Researcher: The target is a His/Gly/Thr/Pro-type tRNA ligase C-terminal domain-containing protein from Cytobacillus.

Target sequence: MIYSAITASNNIFTKNTYVDFYIIPLNTKKESLLLACYLRRKGYNVELELGNKKIGKALDKANKEKIRTVIIIGEDEVKNNQFKIKDMASGEERYEEFMFKS

Starting minibinder: SEEEEVNELIKRLRSILKEAKEKAENGEYTEEYFEKILELIVEIFEKAEKYESKKKELEEILDEIMEYFPNLADDIQYARYIFNEI

Predicted starting complex, target first:
Amino acid sequence: MIYSAITASNNIFTKNTYVDFYIIPLNTKKESLLLACYLRRKGYNVELELGNKKIGKALDKANKEKIRTVIIIGEDEVKNNQFKIKDMASGEERYEEFMFKS
Amino acid sequence: SEEEEVNELIKRLRSILKEAKEKAENGEYTEEYFEKILELIVEIFEKAEKYESKKKELEEILDEIMEYFPNLADDIQYARYIFNEI
Repeated sequence: MIYSAITASNNIFTKNTYVDFYIIPLNTKKESLLLACYLRRKGYNVELELGNKKIGKALDKANKEKIRTVIIIGEDEVKNNQFKIKDMASGEERYEEFMFKS
Repeated sequence: SEEEEVNELIKRLRSILKEAKEKAENGEYTEEYFEKILELIVEIFEKAEKYESKKKELEEILDEIMEYFPNLADDIQYARYIFNEI
């Protein structure tokens, strides 16, 4: 059996092209990894921004790929145990709580 | 010492992995272990940066985790990207 190794994100256990949450870390890649893991365990399809894109370019990518929901995590959000959710269609933003430690 | 601390973290990771494997072999739910496994992986990466033999030991454990728990593969590969740029 041949697994597709053409793209780093493709394996037989990644089963769809929808992205439920696109996470944009702002100097918070470790914390974003933990949140992504949590959301994946809840059944969501999560893409982490792996490059060092500035937020404007990451949001442009989200628009081009028609991703509905973006999560933004800066150092202030981590300190406050929260992350920002942005609905790309409405532009509405809100904060949700997450314990990044313990 | 810092190296002894890394050794203890690796022991904890192996212990949790053993428990998760036993539950998986019994057909039991194992996803409760995944957050703790990933937390330990990150902590070991951070503290083992200057201990090449410990980084190699961690990489062997990561390969074992991905074989046994392939649904952690994306999380593990992202951790490798952050710490090793592999």

Modeller: All structures and binding effects here are computed predictions rather than laboratory measurements.

Researcher: What does Ala79Ser do, in the binder's fourth helix?

Modeller: Predicted binding is reduced. Ala79 grazes the target's Leu33, and with serine the binder's position becomes uncertain. A hydroxyl probably suits that hydrophobic neighbour less than a plain methyl group does. The starting sequence remains the working design.

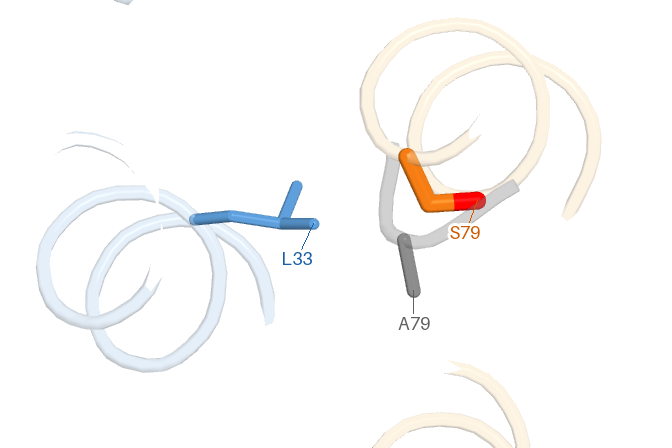
Ala79Ser beside target Leu33, with the old side chain in gray, the new one in orange and target residues in blue. In every panel, a dashed line is a polar contact in that particular model; the discussion ignores those that don't recur across predictions.

Researcher: And Asn71Asp, in the same helix?

Modeller: Predicted binding is essentially unchanged. Asn71 only brushes the target's Arg41. Aspartate might seem a natural partner for arginine, but it makes no consistent contact with the target, so Asn71 stays.

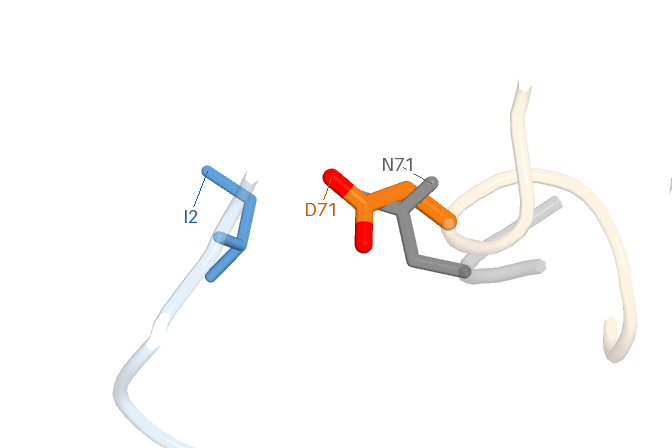
Asn71Asp, shown with target Ile2.

Researcher: What about Ala73Leu, two residues along?

Modeller: That leaves predicted binding about the same, though the candidate's placement is unreliable. Ala73 has no lasting contact with the target to lose, and there is no evidence that leucine adds one. The mutation is not kept.

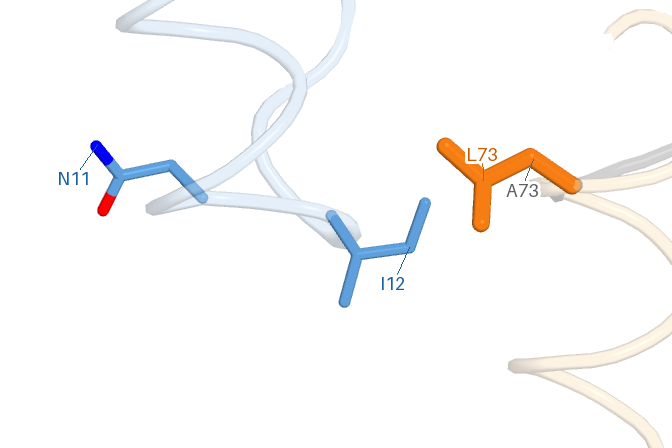
Ala73Leu, shown with target Asn11 and Ile12.

Researcher: How does Glu39Asp fare, in the binder's second helix?

Modeller: It reduces predicted binding. Glu39 lightly touches the target's Leu34, while the aspartate candidate has no clear binding position. The charge is the same, so the shorter reach or aspartate's poorer fit in helices may be responsible.

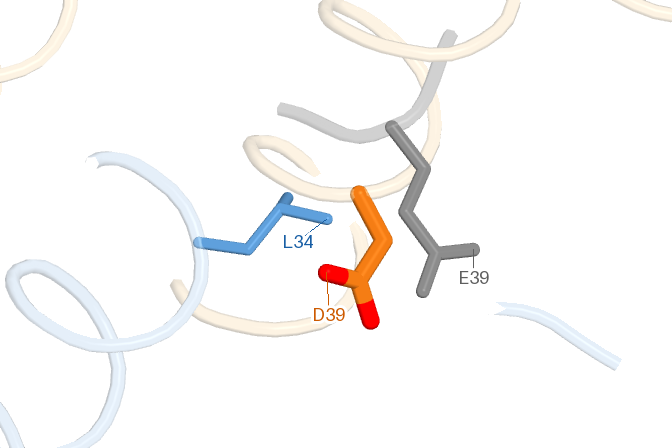
Glu39Asp beside target Leu34.

Researcher: What happens with Asp75Ile, in the fourth helix?

Modeller: Predicted binding is reduced. Asp75 rests against the target's Cys37 and forms salt bridges with its Arg40 and Arg41. Isoleucine cannot pair with those positive charges, which probably explains why this candidate has no dependable placement.

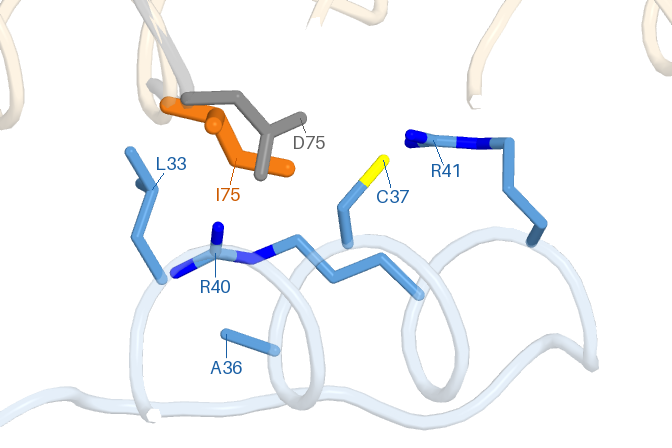
Asp75Ile overlaid on the working design's pose, with target Cys37, Arg40 and Arg41.

Researcher: And Glu46Ser, in the second helix?

Modeller: The candidate has reduced predicted binding. Glu46 lies along the target's Lys30 and makes a salt bridge with it. Serine offers neither the charge nor much surface for the lysine to lean on, and the modelled complex becomes uncertain.

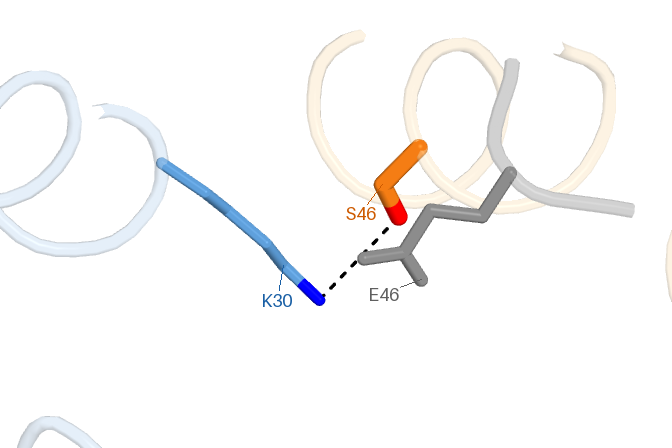
Glu46Ser beside target Lys30.

Researcher: What does Leu38Gln do, earlier in that helix?

Modeller: Predicted binding is reduced here. Leu38 sits against Leu33, Leu34 and Cys37, a hydrophobic patch on a target helix. With glutamine the binder finds no convincing position, plausibly because a polar amide covers that patch poorly.

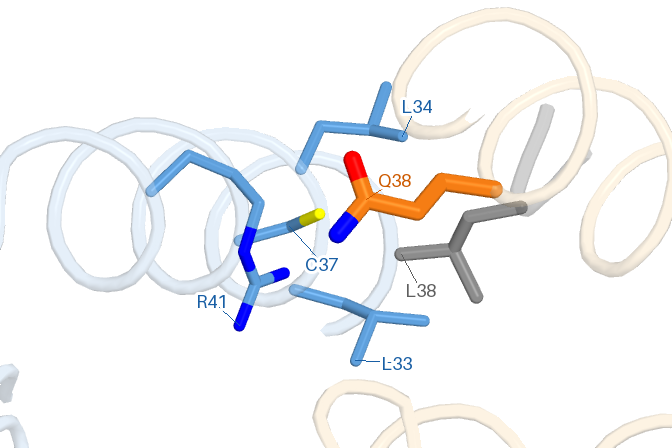
Leu38Gln overlaid on the working design's pose, with target Leu33, Leu34, Cys37 and Arg41.

Researcher: And an aromatic residue there, Leu38Tyr?

Modeller: It also reduces predicted binding, and the arrangement of the complex is unclear. Tyrosine has plenty of nonpolar surface, but its long, flat ring and hydroxyl may not fit where compact leucine meets the target's Leu33, Leu34 and Cys37.

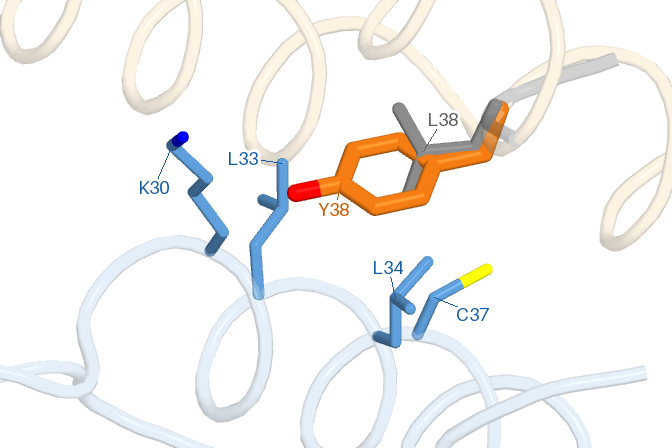
Leu38Tyr overlaid on the working design's pose, with target Lys30, Leu33, Leu34 and Cys37.

Researcher: How about Glu46Met?

Modeller: Predicted binding is reduced. Methionine gives up the salt bridge to the target's Lys30, and no trustworthy placement emerges. Its slim, flexible chain apparently offers too little packing to make up for the charge, so Glu46 stays.

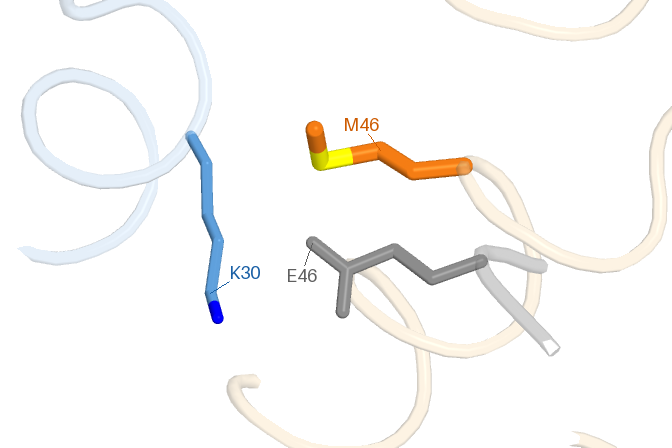
Glu46Met beside target Lys30.

Researcher: What comes of Asp75Tyr?

Modeller: Reduced predicted binding, with the binder's position in doubt. Tyrosine can hydrogen-bond, but like isoleucine it cannot replace the salt bridges to the target's Arg40 and Arg41. Both results suggest that this site favors a small acidic residue.

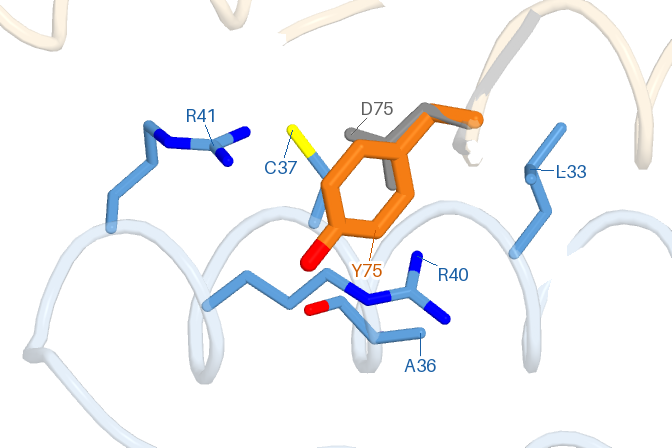
Asp75Tyr overlaid on the working design's pose, with target Cys37, Arg40 and Arg41.

Researcher: And Glu31Met, near the start of the second helix?

Modeller: Predicted binding is reduced. Glu31 makes only glancing contact with the target's Arg41, yet the methionine candidate has no settled position. A negative charge near that arginine may matter more than the light contact suggests.

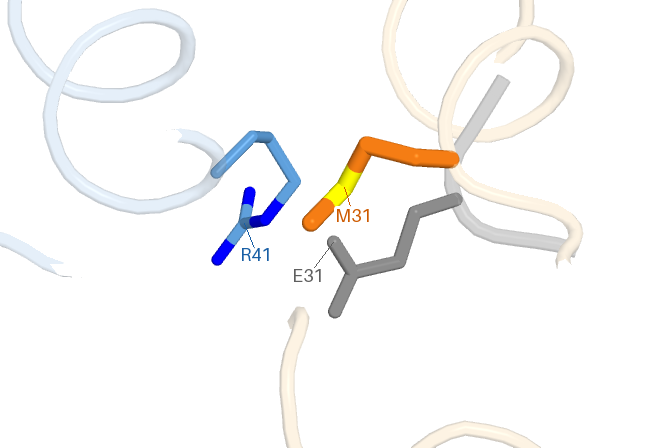
Glu31Met overlaid on the working design's pose, with target Arg41.

Researcher: What does Leu38His give?

Modeller: It gives reduced predicted binding and an uncertain complex. Histidine is smaller than tyrosine, but its polar ring is probably a poor substitute for leucine against the target's Leu33, Leu34 and Cys37.

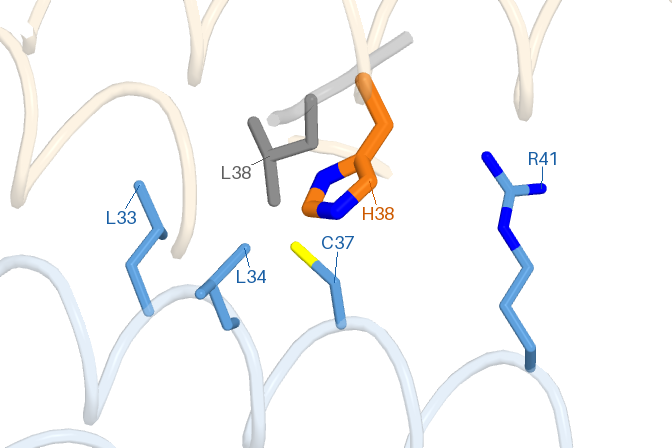
Leu38His with target Leu33, Leu34, Cys37 and Arg41.

Researcher: And Leu38Arg?

Modeller: Predicted binding is reduced, again without a reliable placement. Arginine would bring a positive charge to the hydrophobic patch, near the target's own Arg41. Every replacement here is more polar than leucine, so the likeliest shared explanation is that this spot prefers a nonpolar side chain.

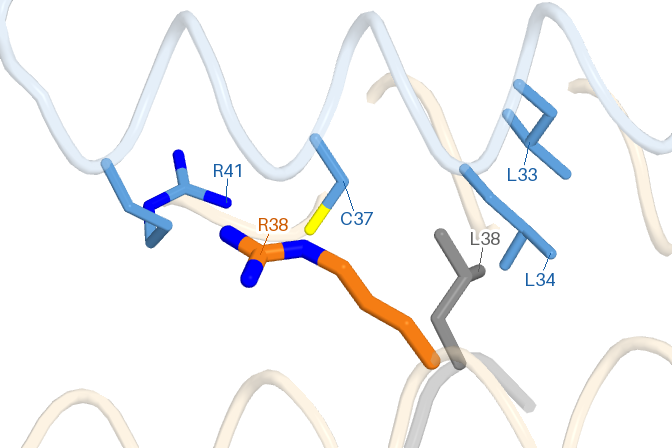
Leu38Arg overlaid on the working design's pose, with target Leu33, Leu34, Cys37 and Arg41.

Researcher: What about Val42Ile, one helical turn further on?

Modeller: Predicted binding is improved. Val42 just reaches the target's Leu33, whereas isoleucine nestles against both Leu33 and Leu34. The extra carbon seems to fill space over the hydrophobic patch while preserving valine's branched, nonpolar character. This candidate becomes the working design.

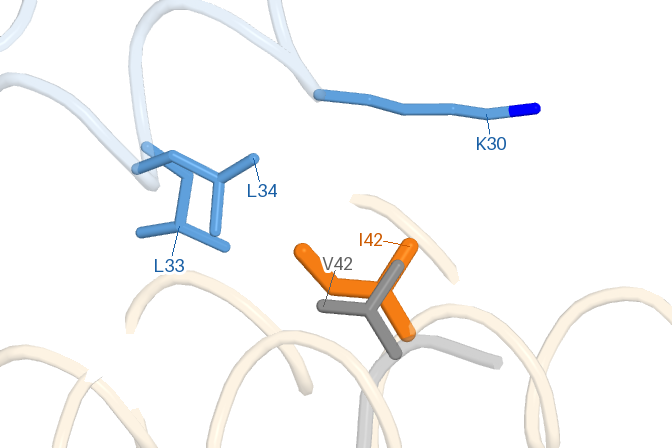
Val42Ile with target Lys30, Leu33 and Leu34.

Researcher: How does Phe34Trp fare, in the same helix?

Modeller: It reduces predicted binding. The binder's Phe34 lies against the target's Arg41, but with tryptophan the complex is poorly defined. Both rings can generally stack with arginine, so the larger one may simply not fit. Phe34 stays.

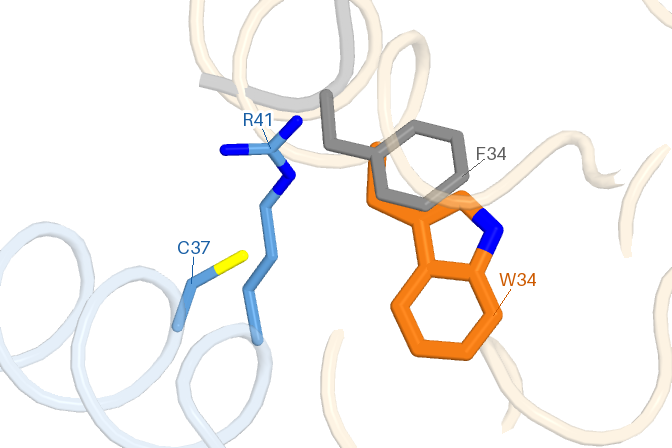
Phe34Trp with target Cys37 and Arg41.

Researcher: And its neighbour, Glu35Met?

Modeller: That improves predicted binding. Glu35 rests on the target's Tyr38, and methionine keeps that contact while also reaching Leu34 and Cys37. A flexible, uncharged chain probably suits this largely nonpolar surface better than a carboxylate. Met35 joins Ile42 in the working design.

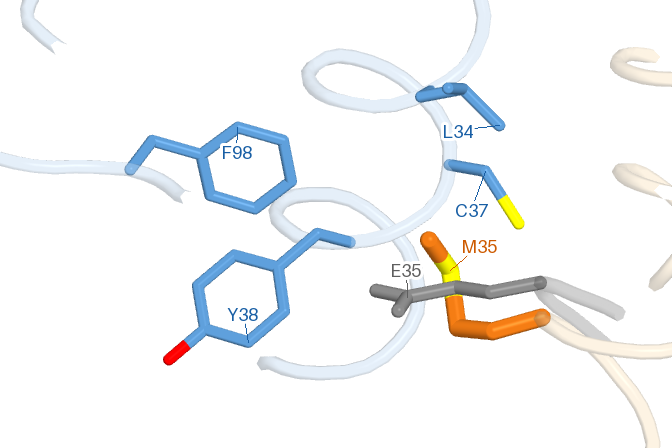
Glu35Met with target Leu34, Cys37, Tyr38 and Phe98.

Researcher: What happens with Ala79Asp, back in the fourth helix?

Modeller: Predicted binding is greatly reduced, and the candidate has no credible placement. In place of alanine's light touch on the target's Leu33, aspartate would put a charge beside that leucine, where shedding water is likely to be costly. Together with serine, it suggests this position should stay nonpolar.

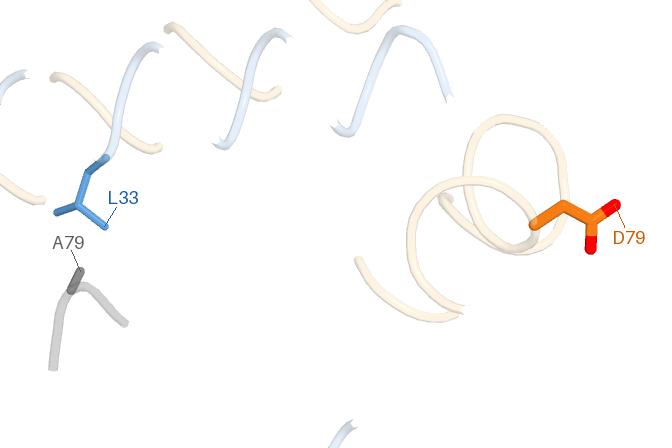
Ala79Asp overlaid on the working design's pose, with target Leu33.

Researcher: And Glu31Asp?

Modeller: Predicted binding is effectively unchanged. In the working design Glu31 now leans on the target's Arg41, and the shorter aspartate only skims it, while the binder's Leu38 picks up contact with target Leu33. Given the methionine result, charge may matter more than length here. Glu31 is retained.

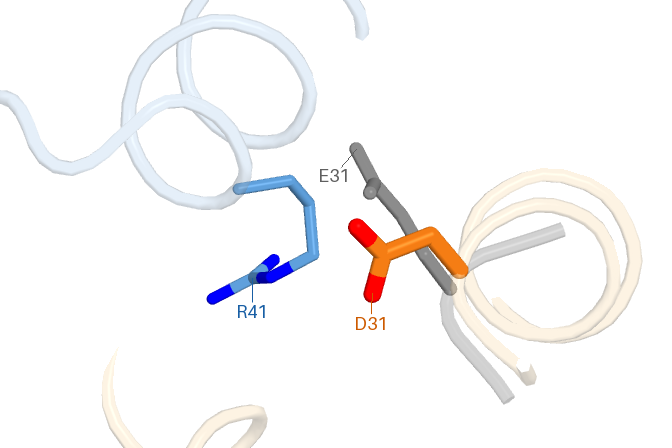
Glu31Asp beside target Arg41.

Researcher: What does Glu46Phe do?

Modeller: Predicted binding is greatly improved, and this becomes the working design. Phenylalanine loses the salt bridge but still lies against the target's Lys30. A broad, rigid ring may cover the lysine's hydrocarbon chain in a way serine and methionine cannot, although those mutations predate Ile42 and Met35.

The binder also shifts. Its Glu39 gains contact with target Leu34, its Asp75 with Arg41 and its Tyr78 with Ala36. Meanwhile its Met35 leaves target Cys37, and its Leu38 leaves Leu34 and Cys37. The benefit may therefore come partly from the new seating.

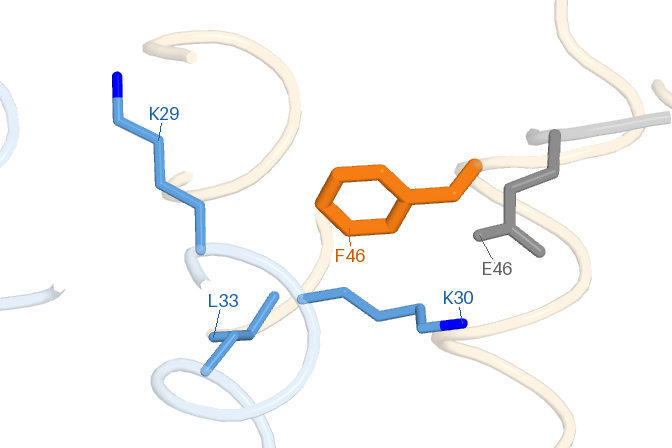
Glu46Phe with target Lys29, Lys30 and Leu33.

Researcher: Which design is best overall?

Modeller: The one carrying Glu35Met, Val42Ile and Glu46Phe. Its predicted binding is greatly improved over the start, and its interface is modelled with confidence.

Final sequence: SEEEEVNELIKRLRSILKEAKEKAENGEYTEEYFMKILELIIEIFFKAEKYESKKKELEEILDEIMEYFPNLADDIQYARYIFNEI

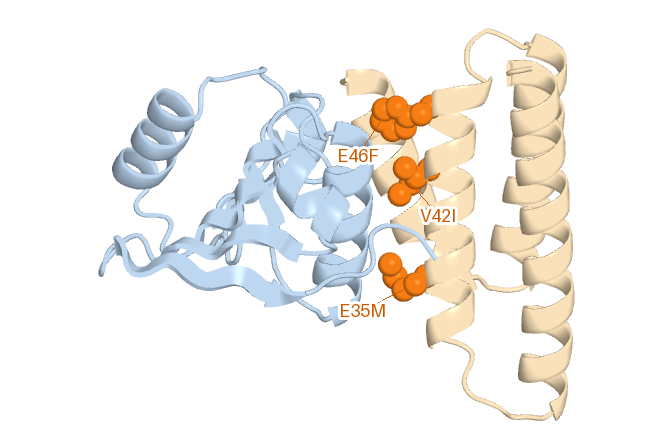
The whole final complex, with the target in pale blue, the binder in pale orange and the side chains that differ from the start as orange spheres.

Researcher: So what does this target want from a binder?

Modeller: The predictions favor nonpolar cover along the target helix running through Lys30, Leu33, Leu34 and Tyr38. The binder's second helix supplies aromatic Phe46 against Lys30, branched Ile42 against both leucines and flexible Met35 against Tyr38. From its fourth helix, Tyr78 spans target Leu33, Ala36, Cys37 and Arg40, while Ile82 meets Leu33 and Leu50, though neither binder position is varied here.

The predictions also favor acids around the target's Arg41, which forms salt bridges with the binder's Glu31 and Asp75 and lies against its Phe34. The binder's Glu39 is best left at full length, and in the final model it touches target Leu34 and Lys101 and hydrogen-bonds to Ser102.

On the binder, the predictions argue against polar residues at 79, uncharged replacements at 31 and 75, tryptophan at 34, and serine or methionine at 46. They argue against polar residues at 38 too, although that evidence predates the shift, after which Leu38 is no longer a main contact.